User: The target is Sugar fermentation stimulation protein C-terminal domain-containing protein, from Bacteroidota.

Target sequence: MVDIFAENDSEKCFIEVKNVTMKDGRYARFPDAVTTRGKKHLKTLMEVKKLGMRAVMLYVVQRMDVEIFVPARDIDLEYSKTLVEAYNMGVEIIPVQASVSPESIIISHKMPYKLNI

Starting nanobody, numbered sequentially along the chain: QVQLVESGGGSVQAGGSLRLSCAASGSFFIILAMGWYRQAPGKQRELVAAITSDGETNYADFVKGRFTISRDNAKNTVYLQMNSLKPEDTAVYYCKAVTILEALGLEKGGYWGQGTQVTVSS

In silico complex, binder last:
């Protein structure tokens, strides 16, 4: 897990990063075990929002055979509830994959996600 | 704040081989994909080959099986094995990387190396 602070001329952004490897059918899921540390990271992102900065929970999905990111509510209910709370406070949830095409070298794209399923 | 360093260029006779390397370094980056472009004098920069962090590859049509891209994720290094080289392959070869910063809208265009010259003589 990596904490990143980034800025450009327009904004400051605090980013928490989680690697996502678990597949369940077409879903990418996180976490794969109860994660007290992951919950604390979400609370940090919410405090960052209270200070007026952009805050991002970035899920780097390490596989291309999934379509939608969902939190693993059945594995860690407290993490999943905290993620919803962070979302409601304006923390951005961004699952990403990379892919290539015949016309371009690198395409980075956001995956759709669903909370509370 | 990602730096890309290419190596392995040089001069070779037609039919020969070269292996290019591109090592990525820097702070606070996660690399989603890397690849190679080339630019001959007076021409537009064009895609040669690309590879994602999970191993998906793509090659330009002119490669026709002669080049192979590979990646060492632990070293953030990408390689281009170039076989059966032709004079038409003479160009500056550039490494490109795309990181999470582009996905977040904090950077545009990805990161480029300074280029390495490949010269193929007949």
């Amino acid at each position: 897990m990596v904490d990143i602070f980034a800025e450009n001329d327009s904004e400051k952004c605090f980013i928490e990063v989680k690697n996502v490897t678990m597949k369940d059918g077409r879903y990418a899921r996180f976490p794969d075990a109860v994660t007290t540390r992951g919950k604390k990271h979400l609370k940090t992102l919410m405090e960052v929002k209270k200070l007026g900065m952009r805050a991002v929970m970035l899920y780097v999905v390490q596989r291309m055979d999934v379509e939608i990111f969902v939190p693993a509510r059945d594995i860690d209910l407290e993490y999943s509830k905290t993620l919803v709370e962070a979302y409601n406070m304006g923390v951005e949830i961004i699952p990403v994959q990379a892919s290539v095409s015949p016309e371009s070298i690198i395409i980075s794209h956001k995956m759709p996600y669903k909370l509370n399923i | 704040q990602v730096q890309l360093v290419e190596s392995g260029g040089g001069s070779v006779q037609a039919g020969g081989s070269l292996r290019l390397s591109c090592a990525a370094s820097g702070s606070f980056f996660i690399i989603l994909a890397m690849g190679w472009y080339r630019q001959a004098p007076g021409k537009q920069r064009e895609l040669v080959a690309a590879i994602t962090s999970d191993g998906e590859t793509n090659y330009a049509d002119f490669v026709k099986g002669r080049f192979t891209i590979s990646r060492d994720n632990a070293k953030n290094t990408v390689y281009l094995q170039m076989n059966s080289l032709k004079p038409e392959d003479t160009a500056v070869y550039y490494c490109k990387a795309v990181t999470i910063l582009e996905a977040l809208g904090l950077e545009k265009g990805g990161y480029w190396g300074q280029g390495t010259q490949v010269t193929v003589s007949s």

All structures and effects on binding described here are computer predictions, not laboratory measurements.

The first candidate is D54T. In the binder's CDR2, Asp54 only grazes target Gln62 and Arg63. What happens?

Reply: It outperforms the starting design in silico and becomes the best design so far. Thr54 rests against target Gln62, while binder Thr52 gains target Ala98 and binder Leu106 gains target Cys13. A neutral side chain with a methyl group probably settles against this loop more easily than a carboxylate, which prefers water.

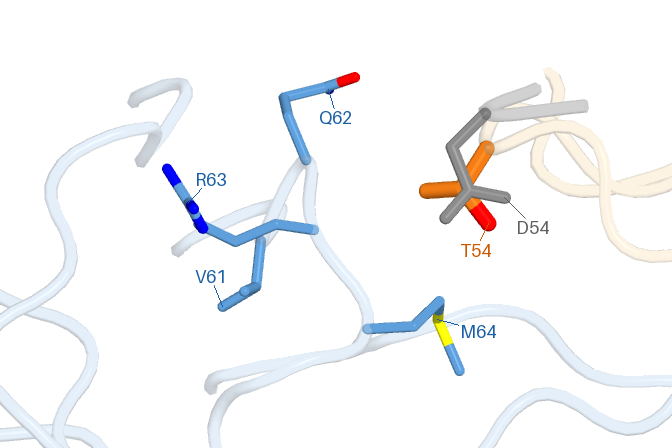
D54T beside target Gln62 and Arg63, with the old side chain gray, the new one orange and target residues blue. In every panel, a dashed line is a polar contact in that particular model; only those that persist from model to model count as bonds in the text.

User: What about F28I/A103V? Binder Phe28 in CDR1 brushes target Ile4 and Phe5, and Ala103 in CDR3 brushes target Val96, Ser108 and Lys110.

Reply: The pair outperforms the best design so far in silico, and both replacements are kept. Ile28 has no lasting contact, but binder Phe29 gains target Val2 and Ile4, and binder Ile30 also reaches Ile4. Val103 meets target Lys110, perhaps along its greasy stem. Either replacement could be responsible.

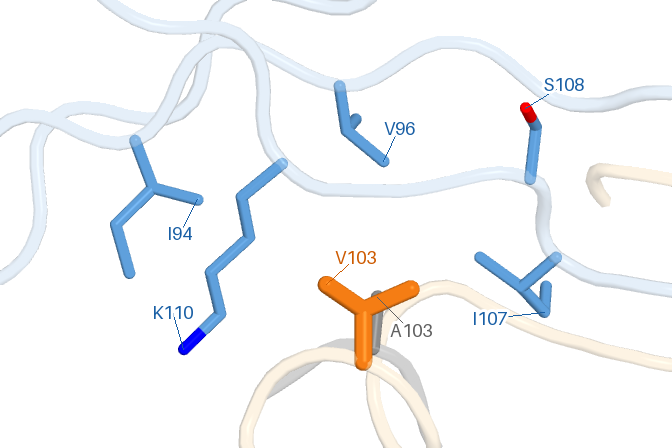
A103V near target Val96, Ser108 and Lys110.

User: Binder Leu32, in CDR1, lies against target Val60. How does L32A fare?

Reply: It underperforms in silico and is dropped. Ala32 touches target Ile107 instead, and binder Leu101 gains target Ala6. Alanine is probably too short to cover the hydrophobic surface around Val60.

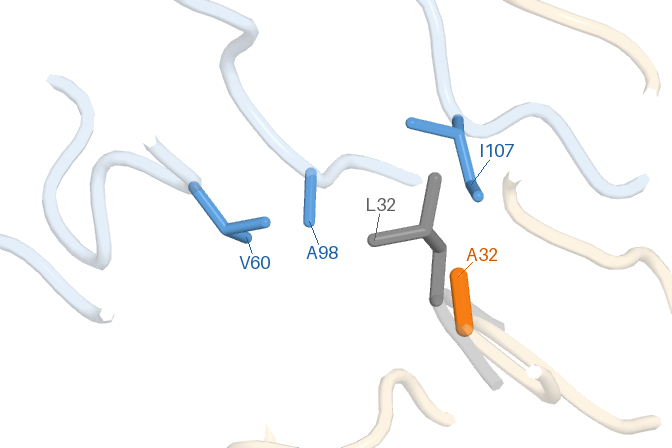
L32A with target Val60, Ala98 and Ile107.

User: And F29G? The binder's Phe29 ring sits on target Val2 and Ile4.

Reply: In silico it roughly matches the best design so far, which stays in place. Gly29 holds no contact, and binder Val103 loses target Lys110. The contacts don't explain why these losses cost so little.

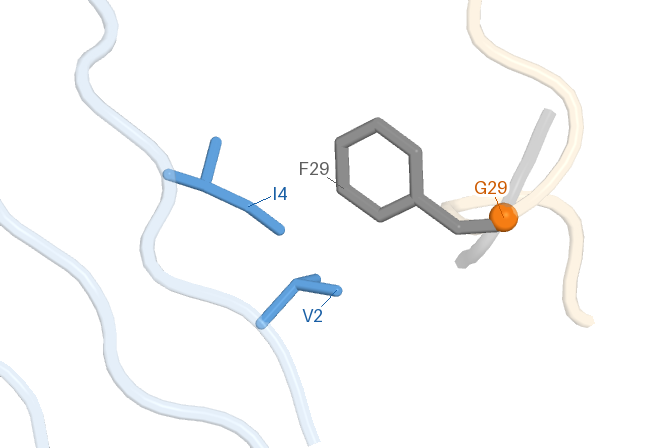
F29G next to target Val2 and Ile4.

User: Take I30W/L32S/M34W, all in CDR1. Binder Ile30 contacts target Ile4, Leu32 contacts target Val60, and Met34 skims target Ile105.

Reply: This candidate underperforms badly in silico, with no reliable binding arrangement predicted. The tryptophans may crowd the loop while serine removes hydrophobic cover, but their effects can't be separated.

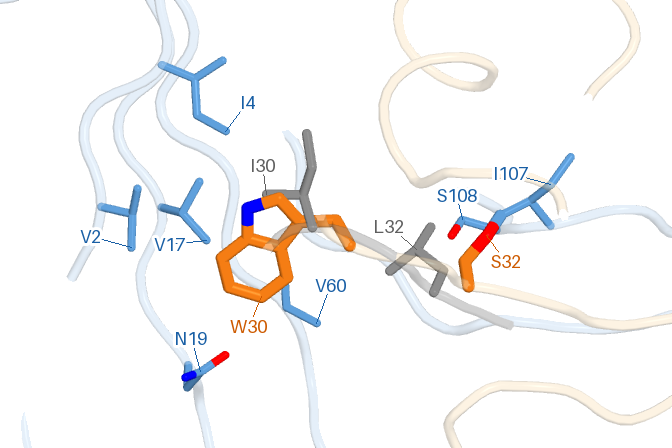
L32S and I30W, with target Ile4, Val17 and Val60.

User: What does S53T/L106F do? Binder Ser53 in CDR2 lightly touches target Gln62, and Leu106 in CDR3 lies on target Glu11 and Cys13.

Reply: It comes out about level in silico and isn't adopted. Thr53 hydrogen-bonds to target Gln62, and Phe106 extends its reach to target Ala6, Glu7 and Asn8. However, binder Val103 loses target Lys110, and binder Leu104 loses its backbone hydrogen bond to target Arg54. Gains and losses may cancel.

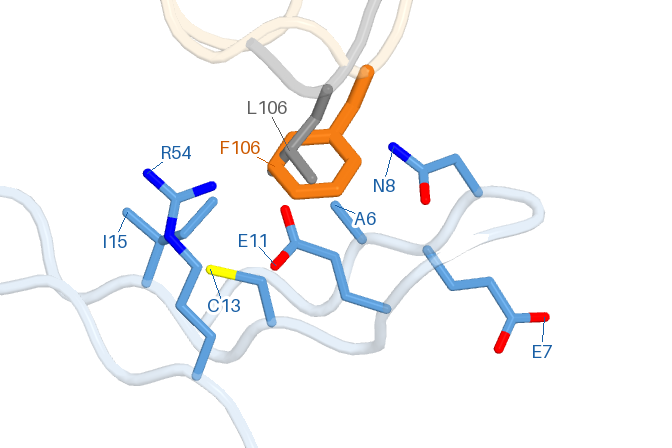
L106F among target Ala6, Glu7, Asn8, Glu11 and Cys13.

User: How about E56S/I100G/L106F? Binder Glu56 in CDR2 contacts target Ser99 and Val100, Ile100 in CDR3 contacts target Leu58, and Leu106 contacts target Glu11 and Cys13.

Reply: Together they outperform the best design so far in silico, and all are carried forward. The binder repositions: Ser56 meets target Met64, Gly100 only skims target Leu58 and Val96, and Phe106 covers target Ala6, Glu7, Asn8 and Cys13. Binder Ile31 gains a backbone hydrogen bond to target Gln62, and binder Phe29 trades target Val2 for Val17. Smaller residues may let the loops settle differently, though no single replacement can take the credit.

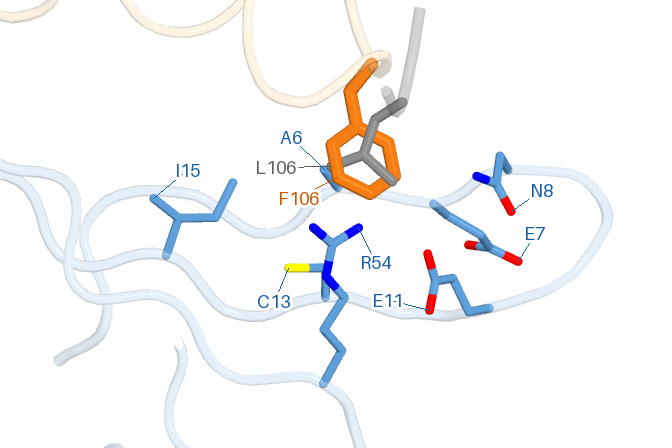
L106F with target Ala6, Glu7, Asn8 and Cys13.

User: Binder Val98, in CDR3, now rests on target Ile106. What comes of V98W?

Reply: That replacement underperforms in silico. Trp98 still touches target Ile106, but the binder's framework Tyr37 loses both its side-chain contact and its hydrogen bond to that residue's backbone. The bond from binder Ile31 to target Gln62 also goes. The large indole probably pushes neighbouring contacts apart.

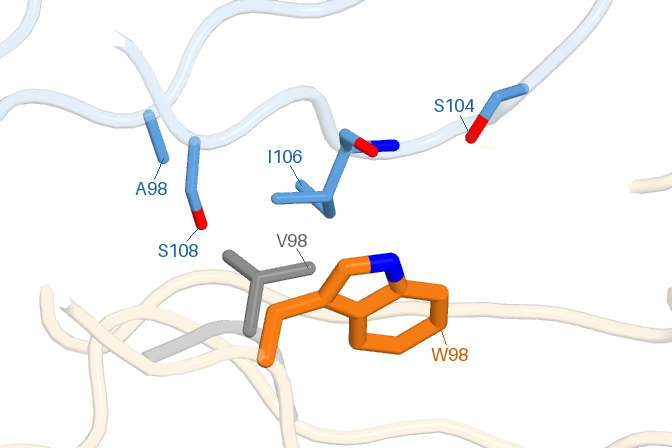
V98W near target Ala98, Ile106 and Ser108.

User: And N58S/V98W? Binder Asn58 in CDR2 leans on target Val100, with Val98 on target Ile106.

Reply: The combination also underperforms in silico. Ser58 only grazes target Val100 and Ile105, and binder Leu47 loses Val100. Trp98 keeps target Ile106 while binder Tyr37 again lets go of it, consistent with the same crowding.

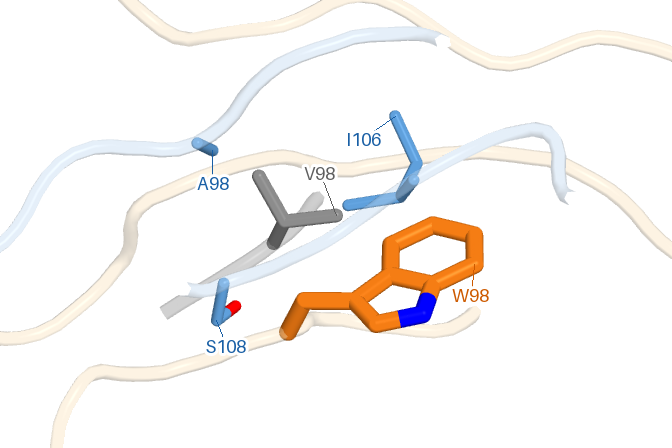
V98W alongside target Ala98, Ile106 and Ser108.

User: Consider S53T/V98W. Binder Ser53 now lies against target Gln62 and hydrogen-bonds to it, while Val98 contacts target Ile106.

Reply: Here the candidate underperforms by a wide margin in silico. Thr53 keeps the hydrogen bond, but Trp98 moves to target Ile105. Binder Tyr37 loses target Ile106, and binder Ile31 loses its bond to target Gln62. Tryptophan again looks disruptive, though the contacts don't clearly explain the steeper drop.

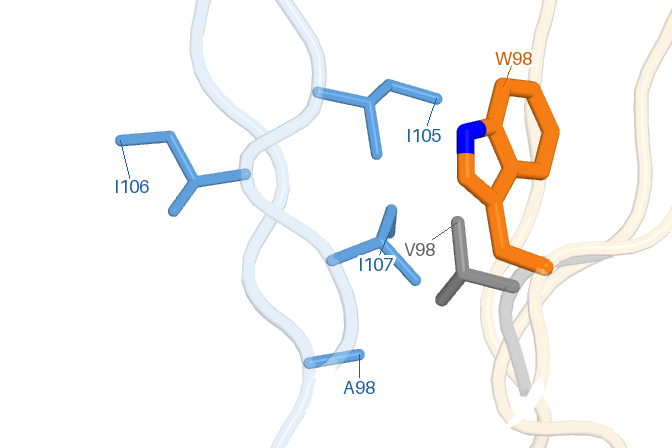
V98W with target Ile105, Ile106 and Ile107.

User: What happens with F29G/S53T/N58S? Binder Phe29 covers target Ile4 and Val17, Ser53 bonds to target Gln62, and Asn58 contacts target Val100.

Reply: In silico, it underperforms the best design so far. Thr53 preserves the Gln62 contacts, but Gly29 only skims target Val17, Asn19 and Val60, and Ser58 hardly reaches Val100. Binder Ser56 also loses target Met64. F29G alone made little difference earlier, so the ring may matter more in this arrangement, or the other replacements may be responsible.

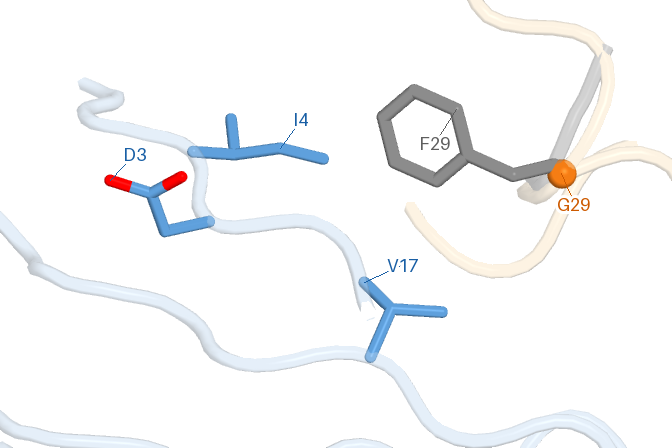
F29G near target Asp3, Ile4 and Val17.

User: Next is F29N/L104F/F106M. Binder Phe29 contacts target Ile4 and Val17, Leu104 in CDR3 contacts target Ile15, Val56 and Ile94, and Phe106 spans target Ala6 to Asn8 plus Cys13.

Reply: It underperforms heavily in silico. Phe104 and Met106 keep those contacts, adding target Arg54 and Glu11 respectively, but Asn29 makes only glancing ones. Binder Leu101 loses target Ile4, and binder Ser56 loses target Met64. Uncovering the hydrophobic patch at Ile4 may contribute, as may a poorer fit in CDR3.

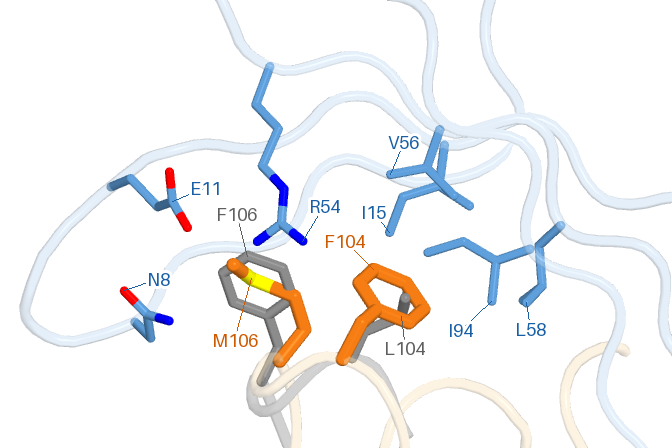
F106M and L104F, with target Asn8, Glu11, Ile15, Val56 and Ile94.

User: How does V103I/F106L compare? Binder Val103 touches target Val96, Ser108, His109 and Lys110, and Phe106 touches target Ala6 to Asn8 and Cys13.

Reply: Although both replacements are conservative, the pair underperforms sharply in silico. Ile103 keeps the same partners, while Leu106 gives up target Glu7 and Asn8 and picks up Glu11. Binder Leu101 loses target Ile4, though CDR3 gains backbone hydrogen bonds to target Arg54 and Asn8. Losing the broad ring may matter, but the contacts don't account for so large a drop.

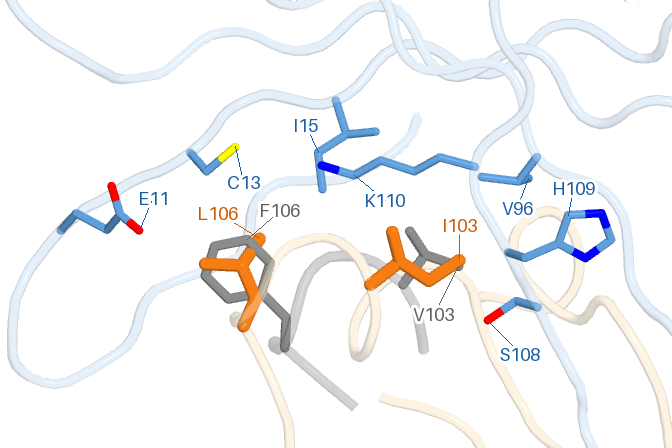
F106L and V103I, with target Glu11, Cys13, Val96 and Lys110.

User: What about L32V/L104F/F106D? Binder Leu32 contacts target Val60, Val96, Gln97 and Ser108. Binder Leu104 lies on target Ile15, Val56 and Ile94, and Phe106 on target Ala6 to Asn8 and Cys13.

Reply: The result underperforms severely in silico. The binder sits differently, with Val32 on target Val60 and Ala98, and Asp106 without a stable partner. Phe104 leaves its hydrophobic patch for target Ala6 to Asn8 and Glu11. Target Glu7 and Glu11 may repel the aspartate, though the other replacements could also drive the rearrangement.

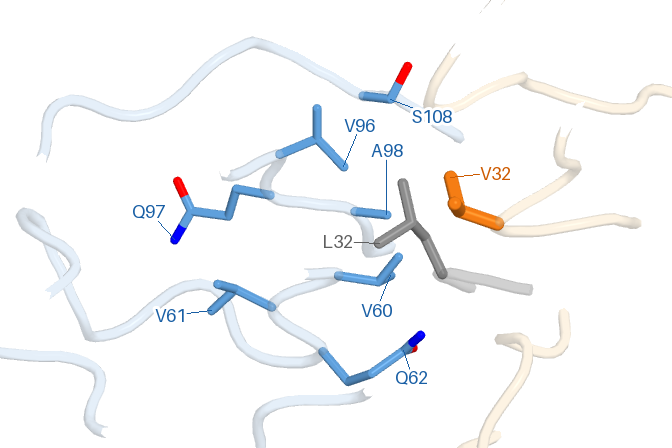
L32V with target Val60, Val96, Gln97, Ala98 and Ser108.

User: Now I30L/L32Y/A33G, in CDR1. Binder Ile30 grazes target Ile4 and Val60, Leu32 contacts target Val60, Val96, Gln97 and Ser108, and Ala33 grazes target Met64, Ala98 and Ile106.

Reply: It underperforms drastically in silico, and no trustworthy complex emerges. Tyrosine may be too large and polar for the leucine's site, and glycine may loosen the loop, but neither is tested alone.

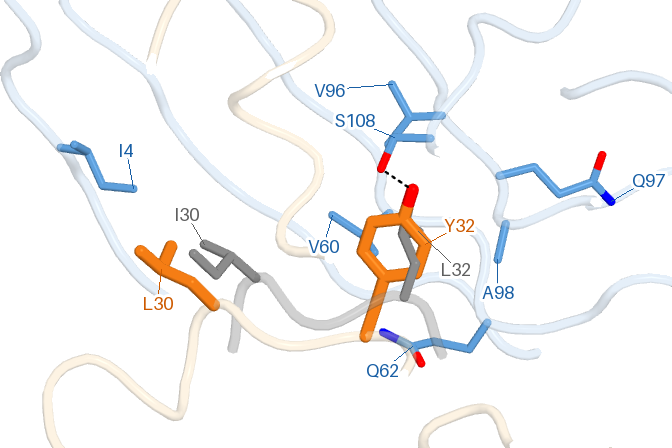
L32Y and I30L near target Ile4, Val60 and Val96.

User: And K96F/G100R, in CDR3? Binder Lys96 just reaches target Ile106, and Gly100 skims target Leu58 and Val96.

Reply: This pair underperforms by a long way in silico. Phe96 settles on target Ile106 and Arg100 on target Val60, which binder Leu32 loses. Binder Ile31 loses its bond to target Gln62, and binder Thr54 loses target Arg63. The long, charged arginine may displace Leu32 from a hydrophobic surface, although Phe96 could share the blame.

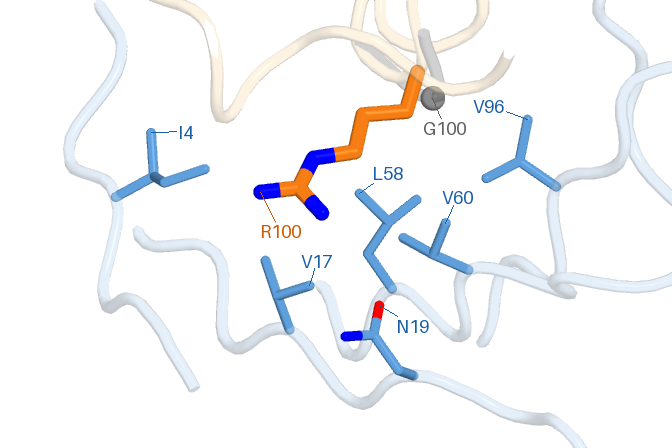
G100R among target Leu58, Val60 and Val96.

User: What does N58D/G100L/F106Q give? Binder Asn58 contacts target Val100, Gly100 lies near target Leu58 and Val96, and Phe106 covers target Ala6 to Asn8 and Cys13.

Reply: In silico it underperforms greatly, leaving the binder's placement uncertain. A charge beside target Val100 and the loss of the aromatic ring are plausible costs. Leu100 may also crowd the current arrangement, although earlier designs accommodated isoleucine there.

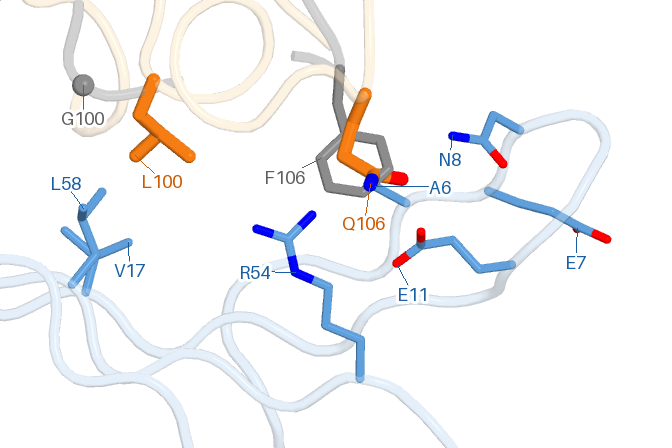
F106Q and G100L, with target Ala6, Glu7, Asn8 and Leu58.

User: How does I31W/A50L/V98L do? The backbone of binder Ile31 in CDR1 bonds to target Gln62, while Ala50 in CDR2 and Val98 both contact target Ile106.

Reply: It underperforms markedly in silico, with no dependable docking predicted. Enlarging both Ala50 and Val98 may overfill the space around target Ile106, and Trp31 may add its own strain.

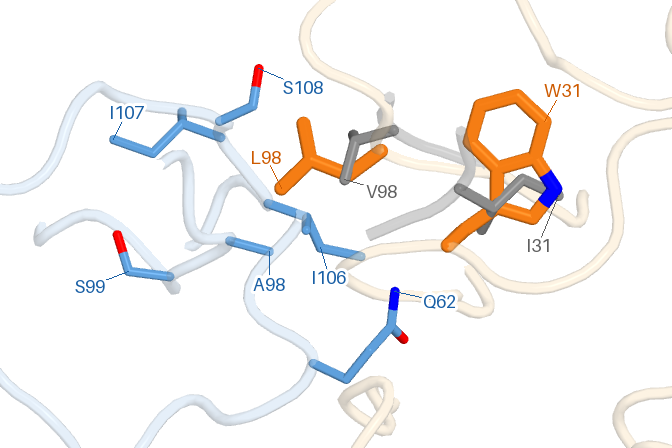
V98L and I31W laid onto the earlier design's pose, near target Gln62 and Ile106.

User: Which design is best overall, and what does this target want from a binder?

Reply: The best carries F28I/D54T/E56S/I100G/A103V/L106F. It far outperforms the starting design in silico, though its predicted interface is only moderately confident.

Final sequence: QVQLVESGGGSVQAGGSLRLSCAASGSIFIILAMGWYRQAPGKQRELVAAITSTGSTNYADFVKGRFTISRDNAKNTVYLQMNSLKPEDTAVYYCKAVTGLEVLGFEKGGYWGQGTQVTVSS

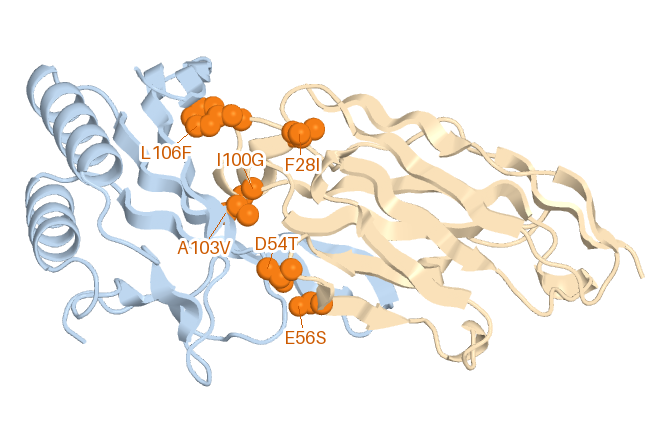
The final complex, with the target pale blue, the binder pale orange and side chains that differ from the start as orange spheres.

The predictions favor well-fitted hydrophobic side chains across the target's strands: binder Leu32 on target Val60 and Val96, binder Val103 between target Val96 and Lys110, and binder Leu104 on target Ile15, Val56 and Ile94. The ring of binder Phe106 covers target Ala6 to Asn8 and Cys13, and that of Phe29 covers target Ile4 and Val17, though neither is shown to help on its own.

At the target loop from Gln62 to Met64, they favor small, neutral, polar residues: binder Thr52, Ser53, Thr54 and Ser56. Around target Ile106, they favor compact binder Ala50 and Val98, leaving room for Tyr37 to bond to the target's backbone.

The clearest things to avoid are alanine at binder position 32, tryptophan at 98 and aspartate rather than threonine at 54. Once the binder repositions, enlarging its Gly100 or replacing its Phe106 also looks unfavorable, though that evidence comes only from combined replacements.